Target, S-adenosylmethionine decarboxylase proenzyme from an unclassified Parcubacteria group organism (possibly a single domain): MHYGKHLLVEVITKNQKNLSNESFIKKVFEKIIKATKTKKVMPITSYKFPPRSTFQGKISGGLTAFSIISESHLSIHTWPENNYFAFDLFSCKNFNEQQIIKIIKDNFAINQIVYKTIERGMQVNFKNPEPIPERIKNA

Starting binder, a 117-residue nanobody (VHH): QVQLQESGGGLVQPGGSLRLSCAASGSDSIFIMMGWYRQAPGKQRELVAAISRKGSTYYADSVKGRFTISRDNAKNTVYLQMNSLKPEDTAVYYCTAFDARTTQLYWGQGTQVTVSS

In silico complex, binder last:
């Protein structure tokens, strides 16, 4: 028995395009939420980090976005200066990982992509998240 | 080092009110979402209310109209005003906060709310 899945995705992009664009990132989140067959419970929340400026240009500061959907959540953090982002989807409902990865590939210029799915919830309800109890670790 | 400290729980009669508070420590943190979950004995934890940094809110259907979430961004503090309390609101209430800088969801230790005659 499991109570959900956690999809972890890391991407190296070919360029910085759209990695600091809040509106673009929110539209990608909407596509992903739709693909999970769930509804967001509130508007997607984001924060665009101020760029660090130099005499000849600026170092882009990146973006974090977060959304609570029905019985799950998703987040992204971008590092445009590294052509890189990390995306997390945690859902109590089953979802098609390949569909989520396709959405990411369709919306970003991918150089490299790595992803992993972890089945969660032997002892934890993901709608009410809590750290896995120490007794489960079998240290 | 983000730490969340809940306060304001206790014992109250049905129909009563309580106000929960949760202060988040972390001088460099940007909490773009703060909220409250609850867990009753033998039940699964549920999202009760959430509020974004910009003021957008969510309430579970079971508490709509009775509970009000608010936050003070300068103090990194979230509040839950709980009115018209019912025995089914009895639970441990957990504060949560999502920090945009670390991309981590942080949890408090919980505060007990008991609604009983």
């Amino acid at each position: 028995m499991h109570y959900g899945k956690h999809l972890l995705v890391e991407v190296i992009t070919k360029n910085q395009k759209n990695l600091s664009n809040e509106s673009f990132i929110k539209k990608v989140f909407e596509k992903i939420i739709k693909a999970t067959k769930t509804k967001k419970v509130m508007p997607i929340t984001s924060y665009k980090f101020p760029p660090r400026s130099t005499f000849q240009g600026k170092i882009s500061g990146g973006l974090t976005a977060f959304s609570i959907i029905s019985e799950s959540h998703l987040s992204i953090h971008t590092w445009p200066e590294n052509n890189y982002f990390a995306f997390d989807l945690f859902s109590c409902k089953n979802f098609n990982e390949q569909q989520i990865i396709k959405i990411i590939k369709d919306n970003f210029a991918i150089n490299q992509i790595v992803y992993k799915t972890i089945e969660r919830g032997m002892q934890v309800n993901f709608k009410n998240p809590e750290p896995i109890p120490e007794r489960i670790k079998n240290a | 080092q983000v730490q969340l400290q809940e306060s304001g729980g206790g014992l109250v009669q049905p129909g009563g009110s309580l106000r929960l508070s949760c202060a988040a420590s972390g001088s460099d943190s940007i909490f773009i979402m703060m909220g409250w979950y609850r867990q009753a004995p033998g039940k699964q934890r549920e999202l009760v209310a959430a509020i974004s940094r910009k003021g957008s809110t969510y309430y579970a259907d079971s508490v709509k109209g009775r509970f009000t979430i608010s936050r003070d961004n300068a103090k990194n503090t979230v509040y839950l005003q709980m009115n018209s309390l019912k025995p089914e609101d009895t639970a441990v209430y957990y504060c949560t906060a999502f920090d945009a800088r670390t991309t981590q969801l942080y949890w408090g230790q919980g505060t007990q709310v008991t609604v009983s005659s």

The site is a face of the target made of strands and adjoining loops. At the start, the binder's CDR1 lies against target T45, S46 and Y47 and reaches M42, F66 and I68, the last of which also meets a framework leucine. CDR2 covers target V41, M42 and T45, while CDR3 meets F49, T64, F66, S75 and H77. Residues are numbered sequentially along each chain, not by an antibody numbering scheme.

All structures and effects reported here come from computational prediction, and none is measured. Each candidate makes one replacement in the baseline, the best design up to that point.

## Candidate 1: S56->D

Binder S56, in CDR2, only grazes target M42 and P43. According to the prediction, the S56->D variant binds the target better than the starting design, and it becomes the baseline.

The pose shifts, and D56 rests against target P43. The aspartate shows no hydrogen bond or salt bridge to the target, so the contacts offer no specific role for its charge. The gain may come from the altered seating of the binder.

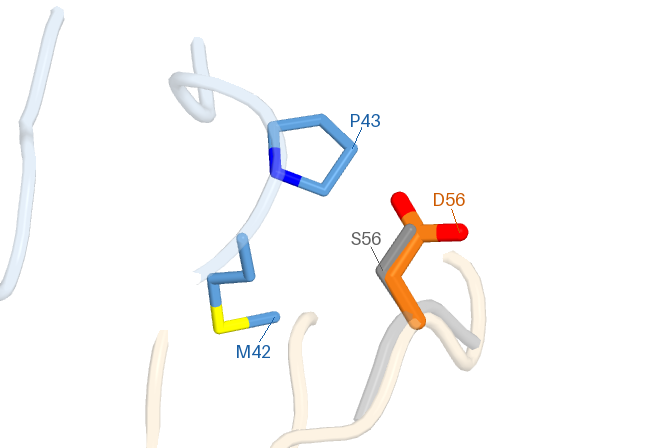
Close-up of S56->D, with the old side chain in gray, the new one in orange and target M42 and P43 in blue. In every panel, a dashed line is a polar contact in that particular model; the description keeps to bonds found in a majority of the models.

## Candidate 2: Y58->D

Binder Y58, also in CDR2, lies against target V41 and M42. The flag on Y58->D is a large predicted loss of affinity, and the baseline stands.

The variant cannot be placed on the target with confidence. A tyrosine ring offers a broad surface to valine and methionine, whereas aspartate is short and costly to strip of water. The replacement probably removes useful cover from this nonpolar patch and puts a charge beside it.

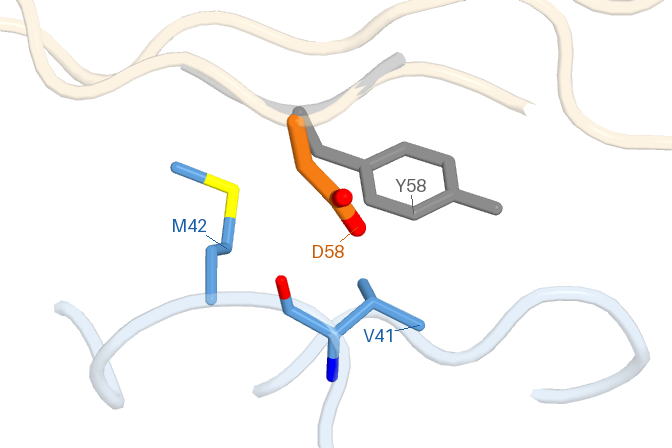
Y58->D, with the variant laid onto the baseline pose beside target V41 and M42.

## Candidate 3: T103->Q

Binder T103, in CDR3, touches target H77. From what the model says, T103->Q likely enhances binding, and Q103 is carried forward alongside D56.

In a shifted pose, Q103 hydrogen-bonds to the backbone of target S75 and A86 and to the S75 side chain, while lying against I76 and H77. Glutamine reaches farther than threonine and ends in an amide that both donates and accepts hydrogen bonds. That combination plausibly lets it engage polar groups on the target's strands that threonine cannot reach.

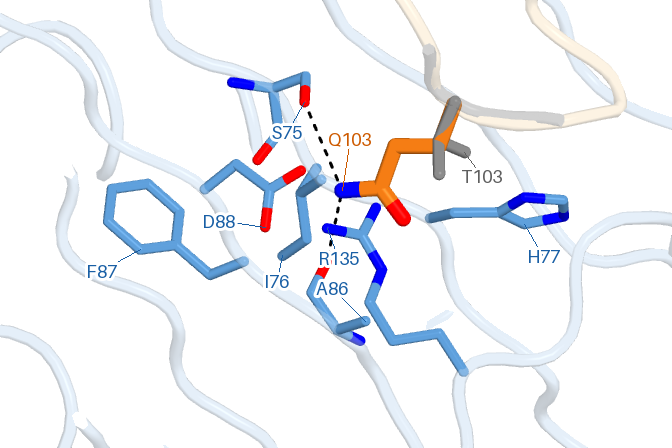
T103->Q, shown with target residues including S75, I76, H77 and A86.

## Candidate 4: S52->R

Binder S52, in CDR2, makes only glancing contact with target M42 and T45. With S52->R the binder's predicted affinity falls sharply, so the serine stays.

R52 lies along target M42, P43 and T45 and hydrogen-bonds to the backbone of I44. The pose shifts: binder I32 gains contact with target Y47, binder L47 with target V41, and the binder A100 backbone bonds to target H77, while binder D56 leaves P43. These added contacts do not explain the loss. One possibility is that a long, charged side chain fits poorly on this largely nonpolar patch and displaces the binder.

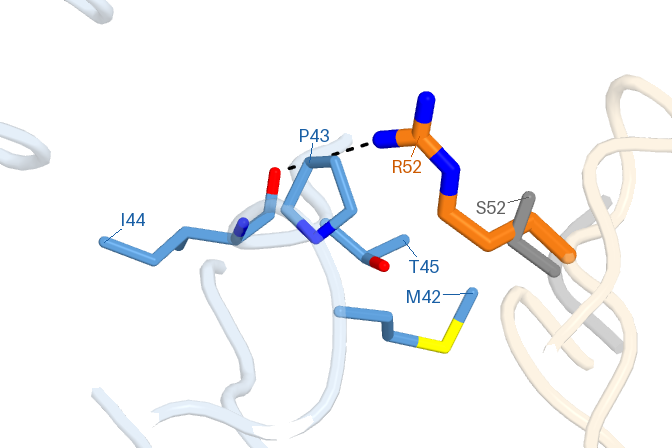
S52->R, shown with target M42, P43, I44 and T45.

## Candidate 5: T102->L

Binder T102, in CDR3, has no consistent contact with the target. Here T102->L greatly lowers computed binding, and the baseline is unchanged.

L102 makes no lasting contact either. Elsewhere, binder F98 loses target T64, and the binder A100 backbone gains a hydrogen bond to target H77. The effect appears indirect: threonine may help CDR3 hold a shape that presents its neighbors well, although the contacts do not establish this.

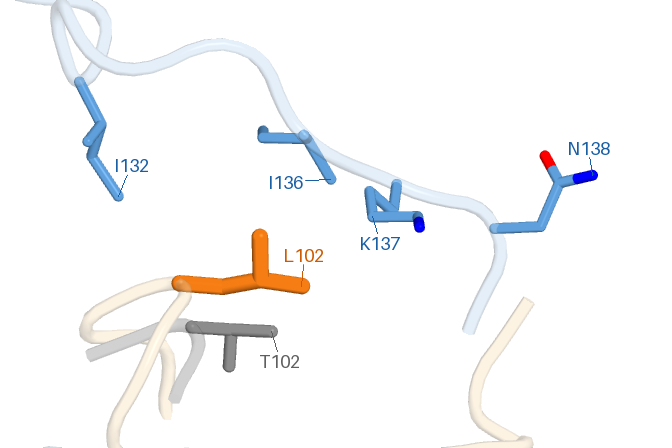
T102->L, shown with target I132, I136, K137 and N138.

## Candidate 6: A100->Q

Binder A100, in CDR3, sits against target T64 and hydrogen-bonds to it through its own backbone. Once A100->Q is introduced, the nanobody is predicted to be a much weaker binder, and the alanine is kept.

No reliable pose emerges. A backbone hydrogen bond requires the loop to approach closely, which a methyl side chain readily allows. Glutamine is probably too large for the space.

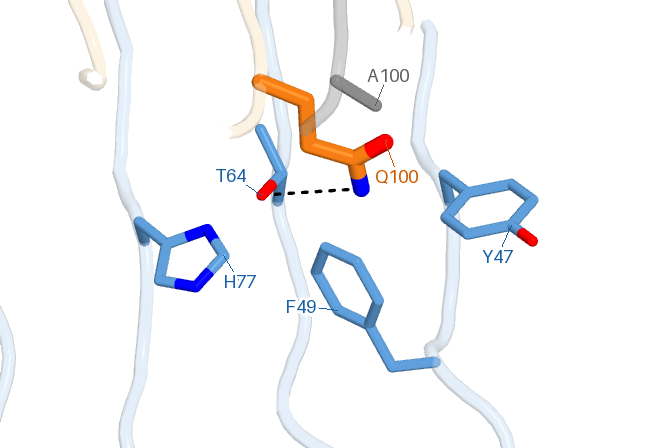
A100->Q, shown with target Y47, F49, T64 and H77.

## Candidate 7: I32->V

Binder I32, in CDR1, rests on target T45. According to the prediction, the I32->V variant binds far worse than the baseline, which is retained.

The model finds no convincing placement for the variant. Valine keeps the branching and nonpolar character of isoleucine and is only one carbon smaller. So large a response suggests that the fit beside target T45 depends on the full reach of isoleucine.

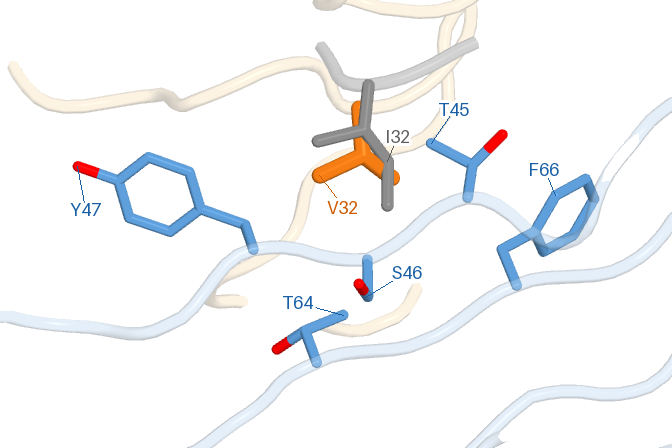
I32->V, shown with target T45, S46, Y47, T64 and F66.

## Candidate 8: F98->V

Binder F98, in CDR3, spans target T64, F66 and S75. The flag on F98->V is a predicted loss of affinity, and the replacement is not adopted.

V98 keeps only the contact with target F66. The pose shifts, bringing binder I32 against target S46, T64 and A65, but this evidently does not compensate. Valine seems to preserve some nonpolar contact while lacking the breadth of the phenyl ring.

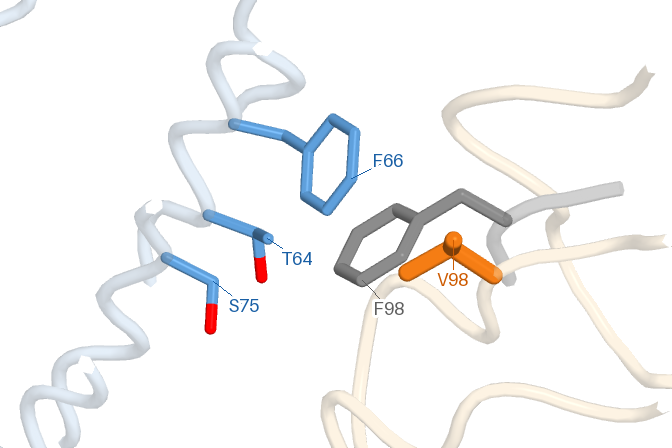
F98->V, shown with target T64, F66 and S75.

## Candidate 9: S52->L

Binder position 52 still holds the serine that brushes target M42 and T45. From what the model says, S52->L likely strengthens binding, and L52 joins D56 and Q103 in the baseline.

L52 settles against both target M42 and T45. Binder A50 also gains contact with M42, while binder M33 loses it and binder D56 leaves target P43. Leucine probably fills space that serine leaves open, without the length and charge of arginine. Since both leucine and arginine add contacts here, the kind of side chain appears to matter more than the extent of contact.

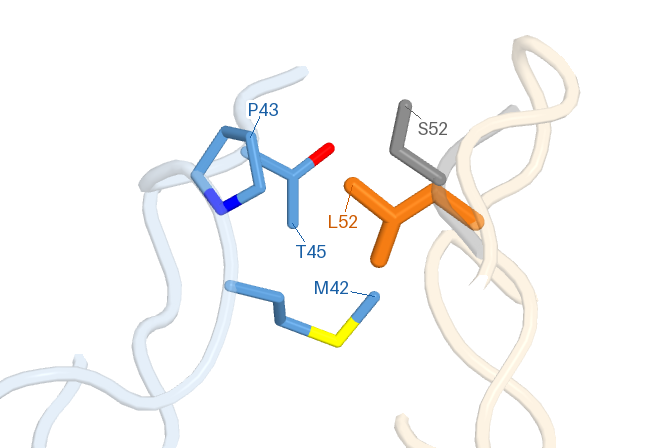
S52->L, shown with target M42, P43 and T45.

## Candidate 10: Q103->A

Binder Q103 hydrogen-bonds to target S75 and A86 and lies against I76 and H77. With Q103->A the modelled affinity drops steeply, so the glutamine remains.

The pose shifts, and A103 retains only the contact with target H77. Threonine also touches H77 without forming these hydrogen bonds, and both residues fare worse than glutamine. This supports the inference that the far-reaching amide is what makes the position valuable.

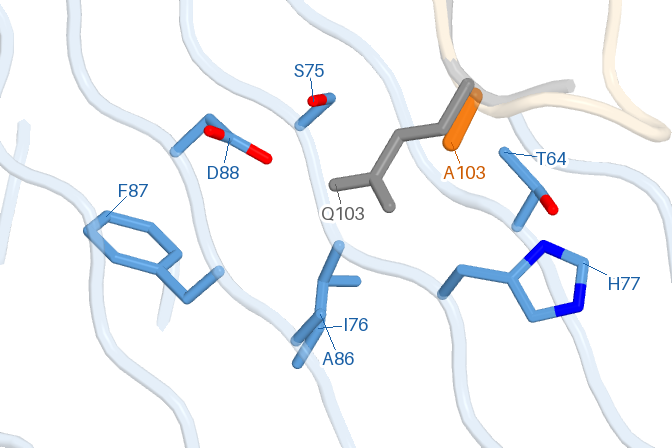
Q103->A, shown with target residues including S75, I76, H77 and A86.

## Candidate 11: I51->L

Binder I51, in CDR2, makes no sustained contact with the target. Here I51->L keeps predicted binding about steady, and the baseline keeps its isoleucine.

L51 likewise stays clear of the target. The pose shifts, with binder D56 regaining target P43 and binder Q103 lying against target A86, to no evident benefit. An exchange between nonpolar residues of equal size is presumably easy to accommodate at this position.

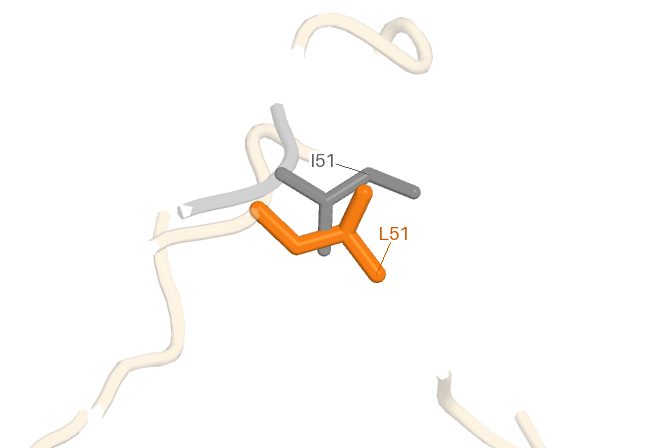
I51->L, with no target residue close enough to be drawn.

## Candidate 12: I32->S

Binder I32 still lies against target T45. Once I32->S is introduced, the nanobody is expected to bind much more weakly, and the replacement is dropped.

As with valine, no dependable pose is obtained. Serine could in principle hydrogen-bond to a threonine, but it gives up most of the side chain's bulk. Both smaller residues fare badly, one nonpolar and one polar, which points to lost volume as the shared cause.

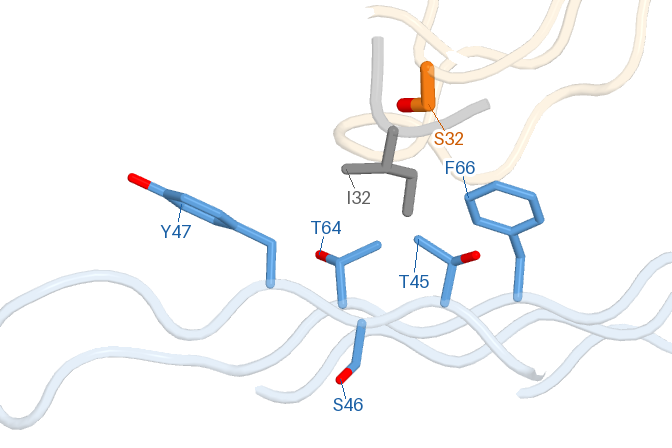
I32->S, shown with target T45, S46, Y47, T64 and F66.

## Candidate 13: A100->D

Binder A100 holds its close contact and backbone hydrogen bond with target T64. According to the prediction, the A100->D variant binds far worse than the baseline, and it is set aside.

The binder's position on the target again becomes uncertain. Aspartate is shorter than glutamine but still larger than alanine, and it adds a charge. The two results suggest that this spot has little room for a larger, polar side chain.

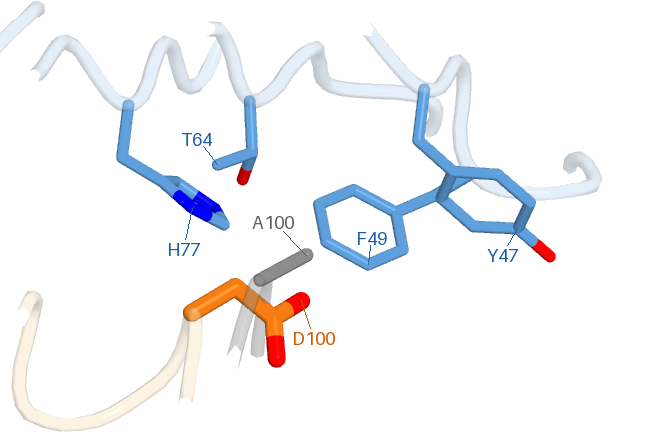
A100->D, shown with target Y47, F49, T64 and H77.

## Candidate 14: I30->T

Binder I30, in CDR1, lies against the rings of target Y47 and F49. The flag on I30->T is a large computed loss of affinity, and the baseline stands.

T30 keeps target Y47 but no longer reaches F49. Binder R53 gains contact with Y47 and the binder A100 backbone bonds to target H77, while binder L47 loses target I68. Threonine is branched like isoleucine but shorter and more polar, so it is probably a poorer partner for the aromatic pair.

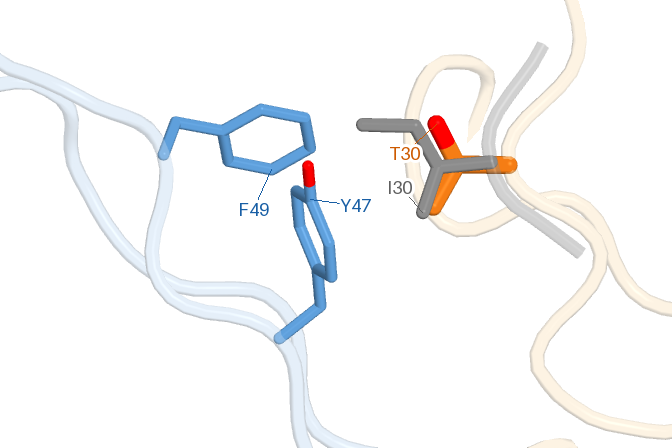
I30->T, shown with target Y47 and F49.

## Candidate 15: F98->H

Binder F98 continues to cover target T64, F66 and S75. From what the model says, F98->H likely diminishes binding greatly, and the phenylalanine is retained.

The variant yields no trustworthy pose. Histidine keeps an aromatic ring, but a smaller and more polar one. Valine, in an earlier baseline, costs less and still touches target F66, which suggests that nonpolar character matters here as well as size.

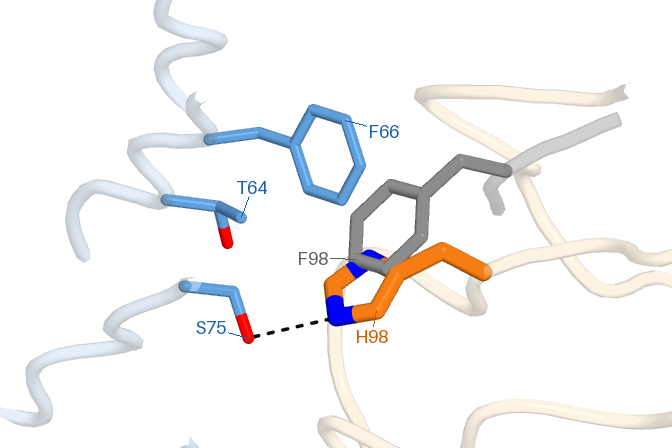
F98->H, shown with target T64, F66 and S75.

## Best design and target preferences

The best design overall is candidate 9, which carries S52->L, S56->D and T103->Q. Its interface is modelled with confidence, and it is predicted to bind far better than the starting nanobody.

Final binder sequence: QVQLQESGGGLVQPGGSLRLSCAASGSDSIFIMMGWYRQAPGKQRELVAAILRKGDTYYADSVKGRFTISRDNAKNTVYLQMNSLKPEDTAVYYCTAFDARTQQLYWGQGTQVTVSS

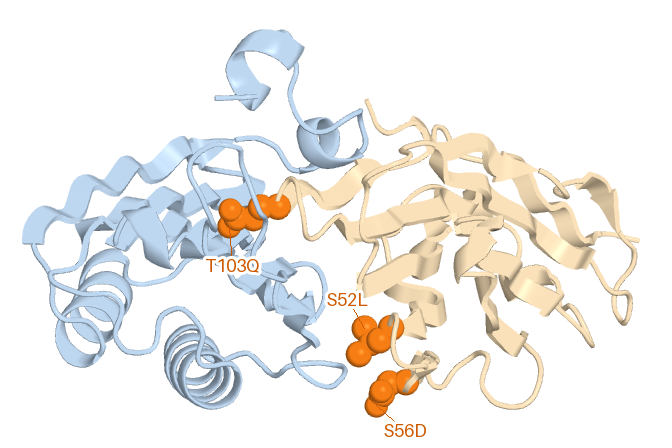
The whole final complex, with the target in pale blue, the binder in pale orange and the side chains that differ from the start as orange spheres.

The predictions favor well-fitted nonpolar side chains over most of this site. In CDR1, they favor isoleucine at binder position 30, against target Y47 and F49, and at 32, against target T45. In CDR2, binder L52 and Y58 cover target V41, M42 and T45, and in CDR3 the broad ring of F98 spans target T64, F66 and S75. Binder M33, L47, A50 and L105 add contacts with target F66, I68, M42 and H73, but are not tested by replacement.

The favored polar contacts come from CDR3: a small residue at binder position 100 whose backbone can reach target T64, and a glutamine at 103 that bonds to target S75 and A86. Aspartate is preferred to serine at binder position 56, for reasons the contacts leave unclear.

The predictions disfavor smaller or more polar side chains at binder positions 30, 32 and 98, charged ones at 52 and 58, larger polar ones at 100, and loss of the amide at 103. They also caution against judging by contacts alone, since arginine at binder position 52 adds contacts yet fares far worse, and leucine at 102 is costly without any steady contact with the target.